Mutating a minibinder against a Hyphomicrobiales chemotaxis protein

The target is a chemotaxis protein from Hyphomicrobiales.

Target sequence: MSLSVQTERPQNSAPFDPDAAAPEAARVQALMVGIADEIFAIDAGLVREIIDPLPPTRVAGARPHLPSVVNVRGAIIPLADLRVRFGLPPRAASPDTRIVVVELTIDGDPVCVGLTADKVHEVTEIRFSEARPMPRVGLAIRPDFVRTLIKWNDQFVIVPDLEAILA

Starting binder: MIDVEKEFENADDDEVRYGGIMIAAALANGDYEIDLDEKIVKQAYKLLFGIDSPEKKFEKAYRRALKRYERYKRRRR

Co-folded model of the target and the binder:
């Protein structure tokens, strides 16, 4: 089974359509980020800021995929280690490395989490025309961390399930 | 690198975890005063440790950790 996505085109969506919970024609702005050999599309509406790497401080006893915090202008921001979560080897630091601060809802409350990206590509409009479950073959990332795949610039991009990844 | 277990010797596990968050945030690089808001620290606790604390146990452990953190700050100054 293959996953296909609709060609990205400009489309006027109907404003104030509360029954269109995830319409296939909806245009979504996504931040494209690189982690290892994969590209992830993060809902731009979740992104609060993109910053240069800050020195993290490890918290004793914290889970391996959420091992540390950073201080962003006085705010305590947990920093996720997605390579650990995905079972990938550690990366060398590079000038392209960024922290993407996302705001998620955990137990009904907003919380900010930093995601370290190897590279930030761009913000672009994507469409979910044919969201299909990803086949279990051909991808190293666990299927339960993947909400769907989309096609962007002739390659597949992962739309992550951030809540599942951070659980 | 701070050794939270030595700074919080004889504290229960929840106190050590909360204190660890507070100390780690204070040692993270930055010029800003740290926001130790109870709700923010509670959410960080859930994410970093994957543990829910019942509300009553959270308040007790948080207050004890804050007392130890304030003593730690005074000792370093």
């Amino acid at each position: 089974m293959s996953l296909s996505v609709q060609t990205e085109r400009p489309q006027n969506s109907a404003p104030f359509d509360p029954d269109a919970a995830a319409p296939e024609a909806a245009r979504v702005q996504a931040l494209m980020v690189g982690i290892a050999d994969e590209i992830f599309a993060i809902d731009a509406g979740l992104v609060r800021e993109i910053i240069d790497p800050l020195p993290p401080t490890r918290v004793a006893g914290a889970r391996p995929h959420l091992p540390s915090v950073v201080n962003v202008r006085g705010a305590i921001i947990p920093l996720a280690d997605l390579r650990v979560r995905f079972g990938l080897p550690p990366r060398a630091a590079s000038p392209d490395t960024r922290i993407v601060v996302v705001e998620l809802t955990i137990d009904g409350d907003p919380v900010c989490v930093g995601l370290t990206a190897d590279k930030v590509h761009e913000v672009t409009e994507i469409r979910f025309s044919e969201a299909r479950p990803m086949p279990r073959v051909g991808l190293a990332i666990r299927p339960d961390f993947v909400r769907t795949l989309i096609k962007w610039n002739d390659q597949f991009v992962i739309v992550p399930d951030l809540e599942a990844i951070l659980a | 690198m701070i050794d939270v277990e030595k700074e919080f010797e004889n504290a229960d596990d929840d106190e050590v975890r909360y204190g660890g968050i507070m100390i780690a945030a204070a040692l993270a690089n930055g010029d800003y005063e740290i926001d130790l808001d109870e709700k923010i620290v509670k959410q960080a606790y859930k994410l970093l440790f994957g543990i829910d604390s019942p509300e009553k146990k959270f308040e007790k452990a948080y207050r004890r950790a804050l007392k130890r953190y304030e003593r730690y700050k005074r000792r370093r100054r």

All structures and binding effects described here are computed predictions, not measurements.

The first candidate changes binder Ala44 to Glu and Lys46 to Met. Ala44 grazes target Pro78, and Lys46 forms a salt bridge with target Asp107. The prediction is that the pair weakens binding. Glu44 rests against target Ile76 and Pro78, while Met46 touches Asp107 without pairing charges. A carboxylate on a nonpolar patch and a lost salt bridge are both plausible costs.

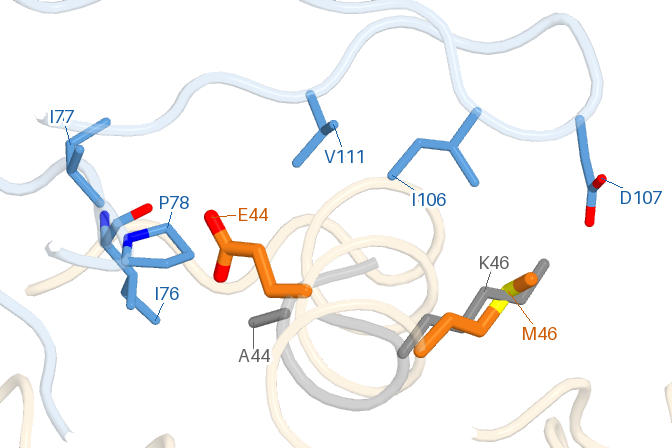
Ala44 to Glu and Lys46 to Met near target Ile76, Pro78 and Asp107, with old side chains gray, new ones orange and target residues blue. Here and below, any dashes link polar atoms that lie close in one sampled model; the text goes by what most predictions agree on, which may be fewer bonds.

Again from the starting binder, Ile21 goes to Leu and Leu48 to Pro. Ile21 brushes target Val59 and Ile76; Leu48 sits among target Ala62, Leu66, Ser68 and Val69 and shares a backbone hydrogen bond with Arg63. Predicted affinity decreases sharply, and no reliable binding pose emerges. Proline lacks an amide hydrogen and probably distorts this end of helix 3.

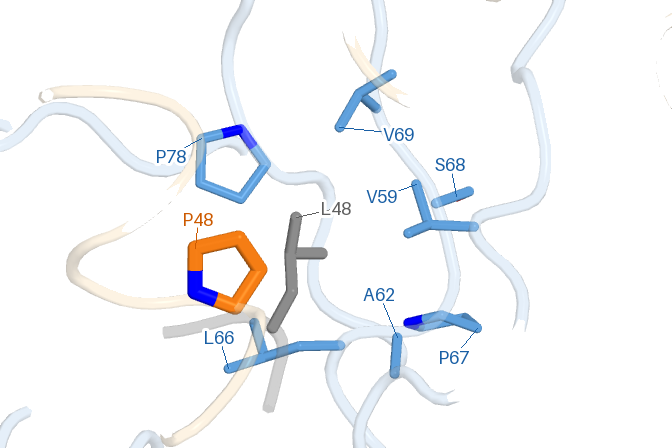
Leu48 to Pro near target Ala62, Leu66 and Val69.

Binder Leu47 to Gln comes with Leu48 to Ala. Leu47 contacts target Leu66, Pro78 and Val111, adjoining the patch Leu48 covers. With both mutations in place, the modelled binder falls far short of the starting design. It cannot be placed with confidence, perhaps because two neighboring hydrophobic anchors disappear together.

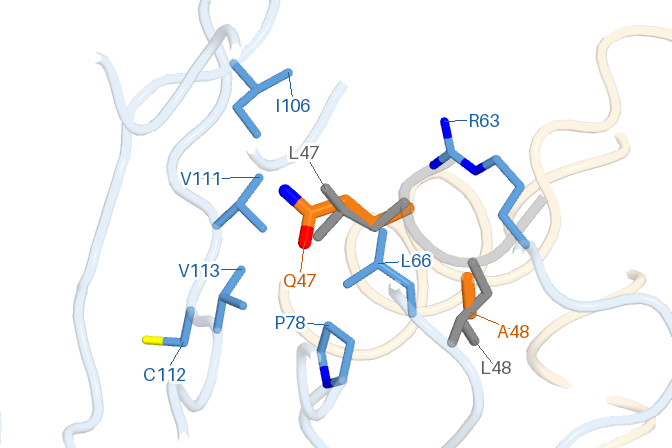
Leu47 to Gln and Leu48 to Ala near target Leu66, Pro78 and Val111.

The next candidate combines Val41 to Trp, Lys46 to Ala and Leu48 to Met. Val41 skims target Ile76, Lys46 pairs with target Asp107, and Leu48 lies by target Leu66. This variant's computed binding underperforms the starting design. Trp41 adds little, and Met48 trades Leu66 for target Val59 and Pro78. Losing the salt bridge, along with helix 2's hydrogen bonds to target Thr57, may explain the decline.

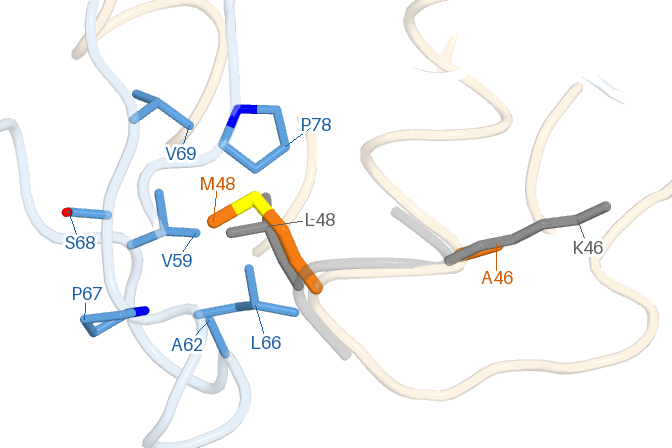
Leu48 to Met and Lys46 to Ala, with target Val59, Leu66 and Pro78.

Binder Ala44, just within reach of target Pro78, goes to Leu, and Glu55, with no stable target contact, goes to Asp. The pair is expected to strengthen binding and gives the new best design so far. Leu44 presses against Pro78, plausibly filling space that alanine leaves open. Binder Val4, Ala24 and Leu27 gain target Ala60, Val59 and Thr57 respectively, though the hydrogen bonds to Thr57 go.

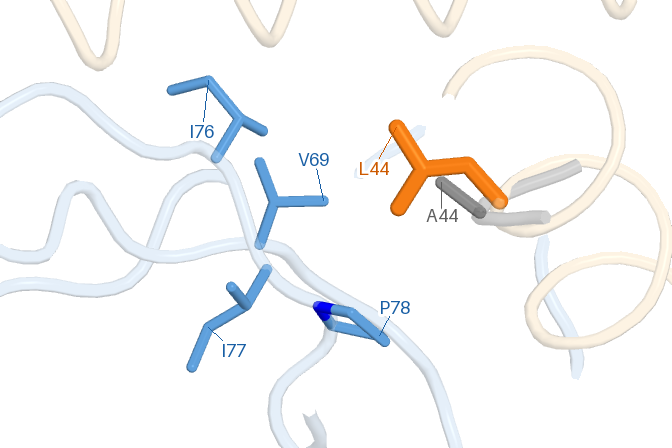
Ala44 to Leu near target Ile76 and Pro78.

On that design, Asn10 goes to Asp and Pro54 to Ser, both loop positions without lasting target contact. Predicted affinity increases, and both mutations carry forward. Neither new residue engages the target. Small shifts occur elsewhere, including binder Ile34 meeting target Ile76, but the contacts do not explain the gain.

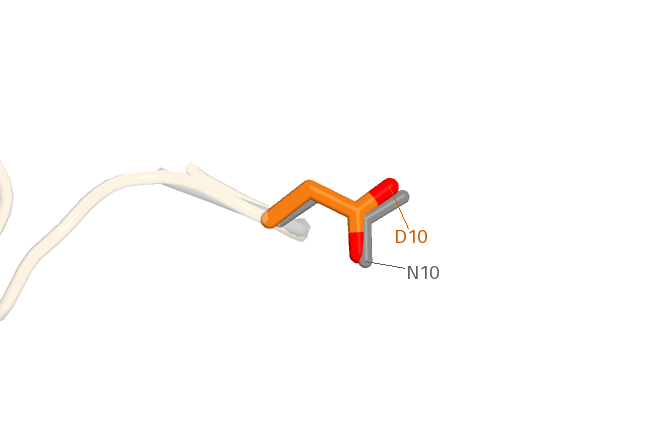
Asn10 to Asp, with no target residue close enough to draw.

Binder Lys46 to Arg, Leu47 to Gln and Gly50 to Lys come together. Lys46 touches target Ile106 and Asp107, Leu47 touches target Val111, and Gly50 grazes target Arg63. The modelled binder appears to underperform the best design so far. Arg46 keeps the charge but loses the salt bridge, Gln47 brings a polar group to target Pro78, and Lys50 crowds the likewise positive Arg63. Any of these could hurt.

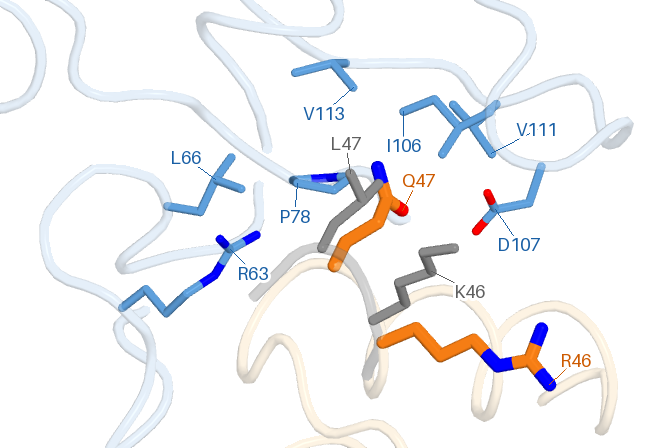
Leu47 to Gln and Lys46 to Arg near target Arg63, Pro78 and Asp107.

Next are Gln43 to Phe and Leu48 to Ala. Gln43 hydrogen-bonds to the target's Pro110 backbone and touches Val111; Leu48 now contacts target Val59 and Leu66. The variant's predicted binding trails the best design so far. Phe43 reaches target Pro78, Ile106 and Val111, while Ala48 keeps its backbone bond but leans only on target Ala62. The added aromatic surface probably cannot repay the missing leucine and Pro110 bond.

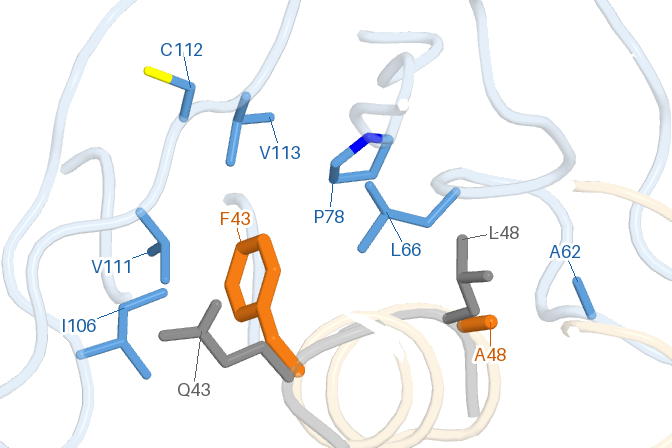
Leu48 to Ala and Gln43 to Phe near target Ala62, Pro78 and Val111.

Binder Ile40, which skims target Ile76, goes to Leu, and Gln43, beside target Pro110 and Val111, goes to His. The prediction is that binding stays about the same, so neither is kept. Leu40 remains peripheral. His43 hydrogen-bonds to target Asp109 in place of Pro110, apparently an even exchange.

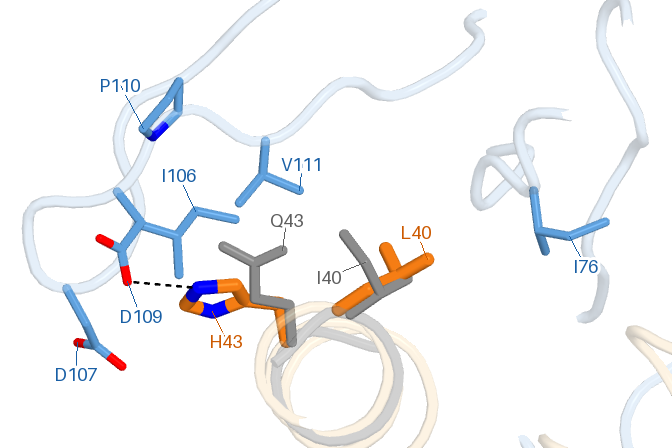
Gln43 to His and Ile40 to Leu near target Ile76, Asp109 and Val111.

In helix 2, Ala25 goes to Trp and Asn29 to Thr. Ala25 rests on target Ile76, and Asn29 lightly meets target Asn71 and Ile76. Computed affinity is roughly maintained, and the best design so far stands. Both new residues touch Ile76 while binder Ile34 leaves it, suggesting that contact is merely redistributed.

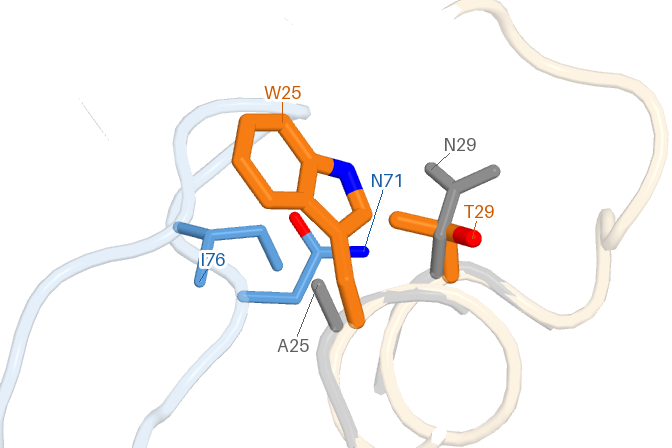
Asn29 to Thr and Ala25 to Trp near target Asn71 and Ile76.

Binder Ala24, against target Val59, goes to Asn, and Ile34, against target Ile76, goes to Phe. With these in place, the binder is predicted to bind less well than the best design so far. Asn24 moves to target Thr57, Phe34 keeps Ile76, and binder Val4 loses target Ala60. A larger polar residue may fit poorly beside Val59.

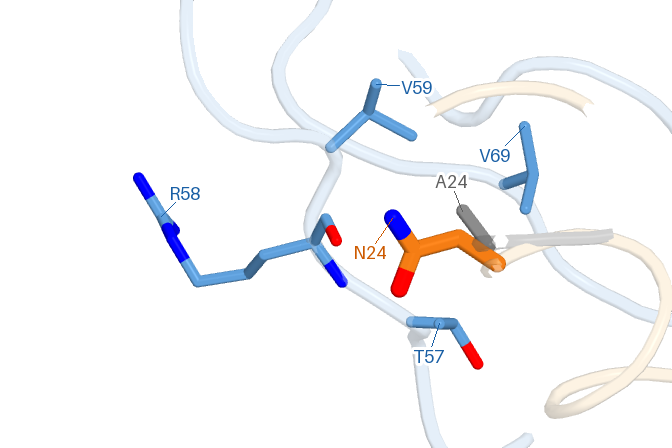
Ala24 to Asn near target Thr57 and Val59.

Binder Leu47 to Lys is paired with Phe49 to Met. Leu47 touches target Val111, and Phe49 covers target Val59, Gly61 and Ala62. This variant's modelled binding falls far below the best design so far. Lys47 hydrogen-bonds to the target's Leu166 backbone but lies among nonpolar Leu66, Pro78 and Ile106, where its charge is probably costly. Met49 also gives up Val59.

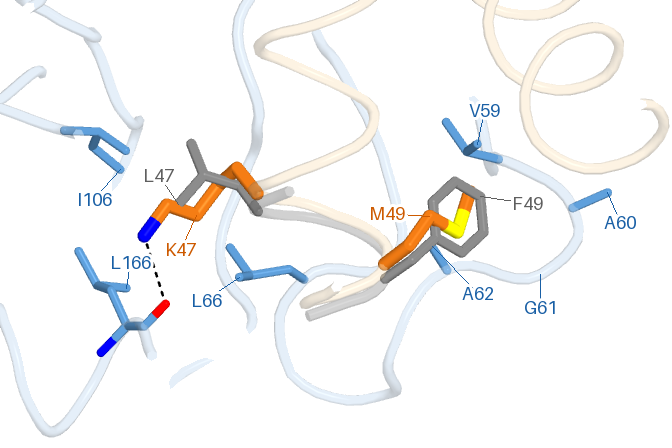
Leu47 to Lys and Phe49 to Met near target Val59, Leu66 and Leu166.

Another candidate changes Glu5 to Lys, Asp14 to Glu and Gln43 to His. Only Gln43 steadily contacts the target, at Pro110 and Val111. The set is expected to strengthen binding and becomes the best design so far. His43 hydrogen-bonds to target Asp109 and touches Ile106 and Val111, while binder Met1 gains target Arg58 and Ala60. Since His43 brought no gain alongside Leu40, Lys5 and Glu14 may help indirectly, though neither holds a target contact.

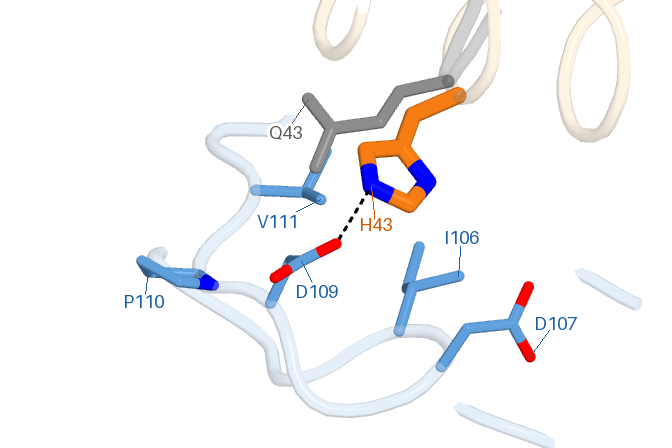
Gln43 to His near target Ile106, Asp109 and Val111.

From there, Met1 goes to Lys, His43 to Arg and Leu44 to Lys. Their target partners include Arg58, Asp109 and Pro78 respectively. Predicted affinity decreases steeply. Lys1 disengages, Arg43 lacks the Asp109 hydrogen bond, and binder Lys39 loses its salt bridge there. Lys44 bonds to the target's Ile76 backbone but, like glutamate earlier, puts charge on a patch that seems to prefer hydrocarbon.

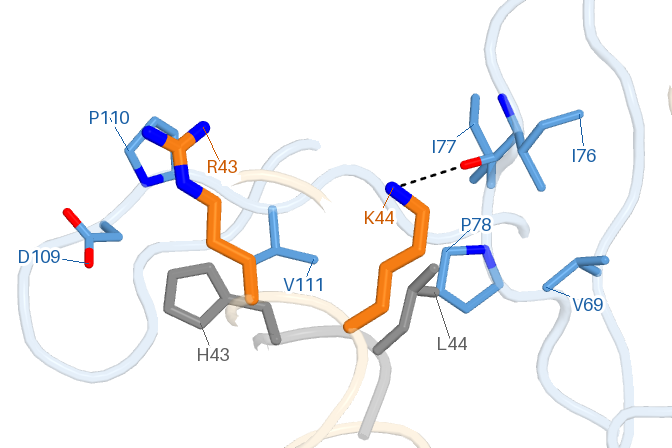
His43 to Arg and Leu44 to Lys near target Ile76, Pro78 and Asp109.

Binder Ala24 to Glu, Ala28 to Met and Phe49 to Leu follow. Ala24 touches target Val59, Ala28's backbone bonds to target Asn71, and Phe49 spans target Val59, Gly61 and Ala62. The modelled binder appears much weaker than the best design so far. Met28 spreads over target Thr57 and Val69 through Asn71, but Glu24 makes only glancing contact and Leu49 retains just Gly61. Uncovering Val59 is a likely cost.

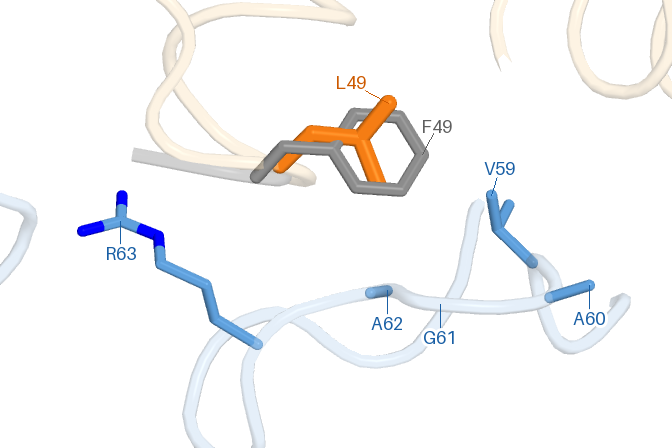
Phe49 to Leu near target Val59, Gly61 and Ala62.

Binder Leu44, on target Pro78, goes to Val, and Leu47, now on target Leu66 and Ile106, goes to Gln. The variant's computed binding underperforms the best design so far. Val44 keeps Pro78 and adds target Ile76, whereas Gln47 leaves Leu66 and Ile106 for Pro78. That makes position 47 the likelier cause.

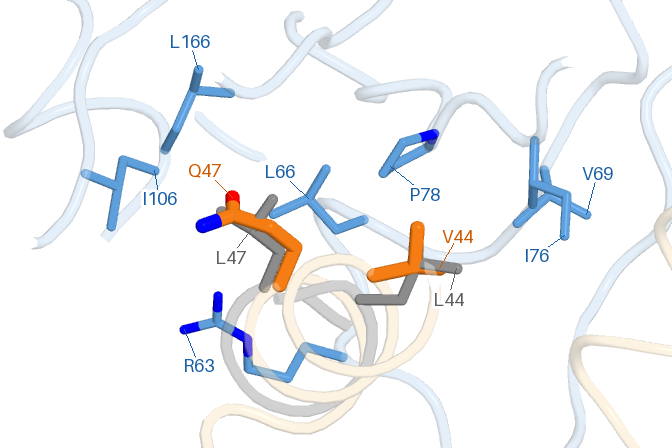
Leu47 to Gln and Leu44 to Val near target Leu66, Pro78 and Ile106.

Binder Ile21, which grazes target Val59, goes to Trp, and Lys39, salt-bridged to target Asp109, goes to His. The prediction is that binding weakens greatly. Trp21 meets Val59, His39 scarcely reaches Asp109, and the whole binder shifts. The bulky indole may displace helix 2 just as the mostly neutral histidine releases a charged tether.

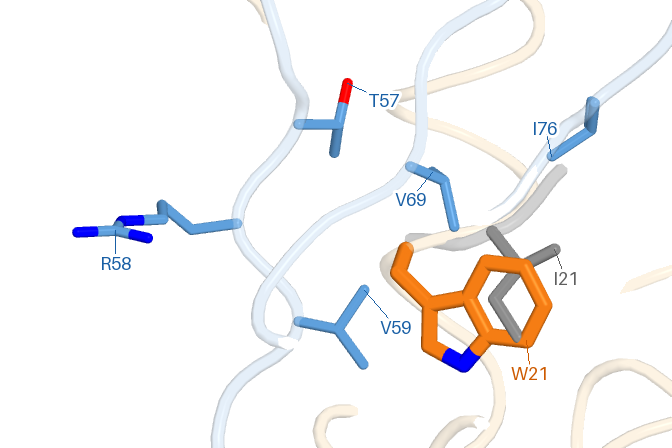
Ile21 to Trp near target Thr57 and Val59, with the old binder laid onto the new pose.

Binder His43 to Ile comes with Glu59 to Lys. His43 contacts target Ile106, Asp109 and Val111; Glu59 has no steady target partner. Predicted affinity is about maintained, and neither mutation is kept. Ile43 retains only Val111 and Lys59 stays off the interface, suggesting that the histidine's hydrogen bond is dispensable.

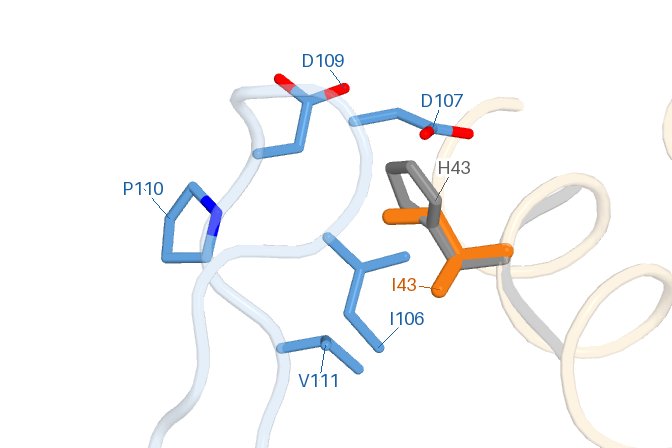
His43 to Ile near target Ile106, Asp109 and Val111.

The best design overall carries Glu5 to Lys, Asn10 to Asp, Asp14 to Glu, Gln43 to His, Ala44 to Leu, Pro54 to Ser and Glu55 to Asp. It is predicted to bind far better than the start, with a confidently modelled interface.

Final binder: MIDVKKEFEDADDEEVRYGGIMIAAALANGDYEIDLDEKIVKHLYKLLFGIDSSDKKFEKAYRRALKRYERYKRRRR

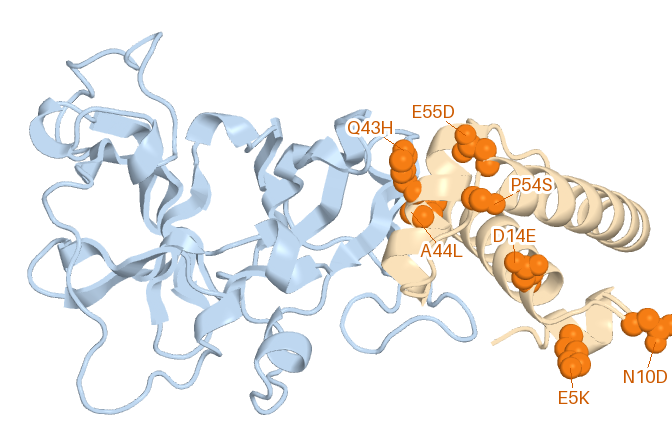
The final complex, with the target pale blue, the binder pale orange and side chains that differ from the start as orange spheres.

Because every candidate combines mutations, preferences at single positions are inferences. The predictions favor a hydrophobic face on binder helix 3: Leu44 on target Pro78, Leu47 on target Leu66 and Ile106, and Leu48 and aromatic Phe49 around target Val59 and Ala62, with the backbones of positions 47 and 48 bonded to target Arg63. They also favor binder Lys39 and Lys46 opposite target Asp109 and Asp107, and a small nonpolar residue at 24. Position 43 accepts Gln, His or Ile. They disfavor charge at 44, polar residues at 24 or 47, proline or alanine at 48, loss of the ring at 49, extra bulk at 21, and replacement of either salt-bridging lysine.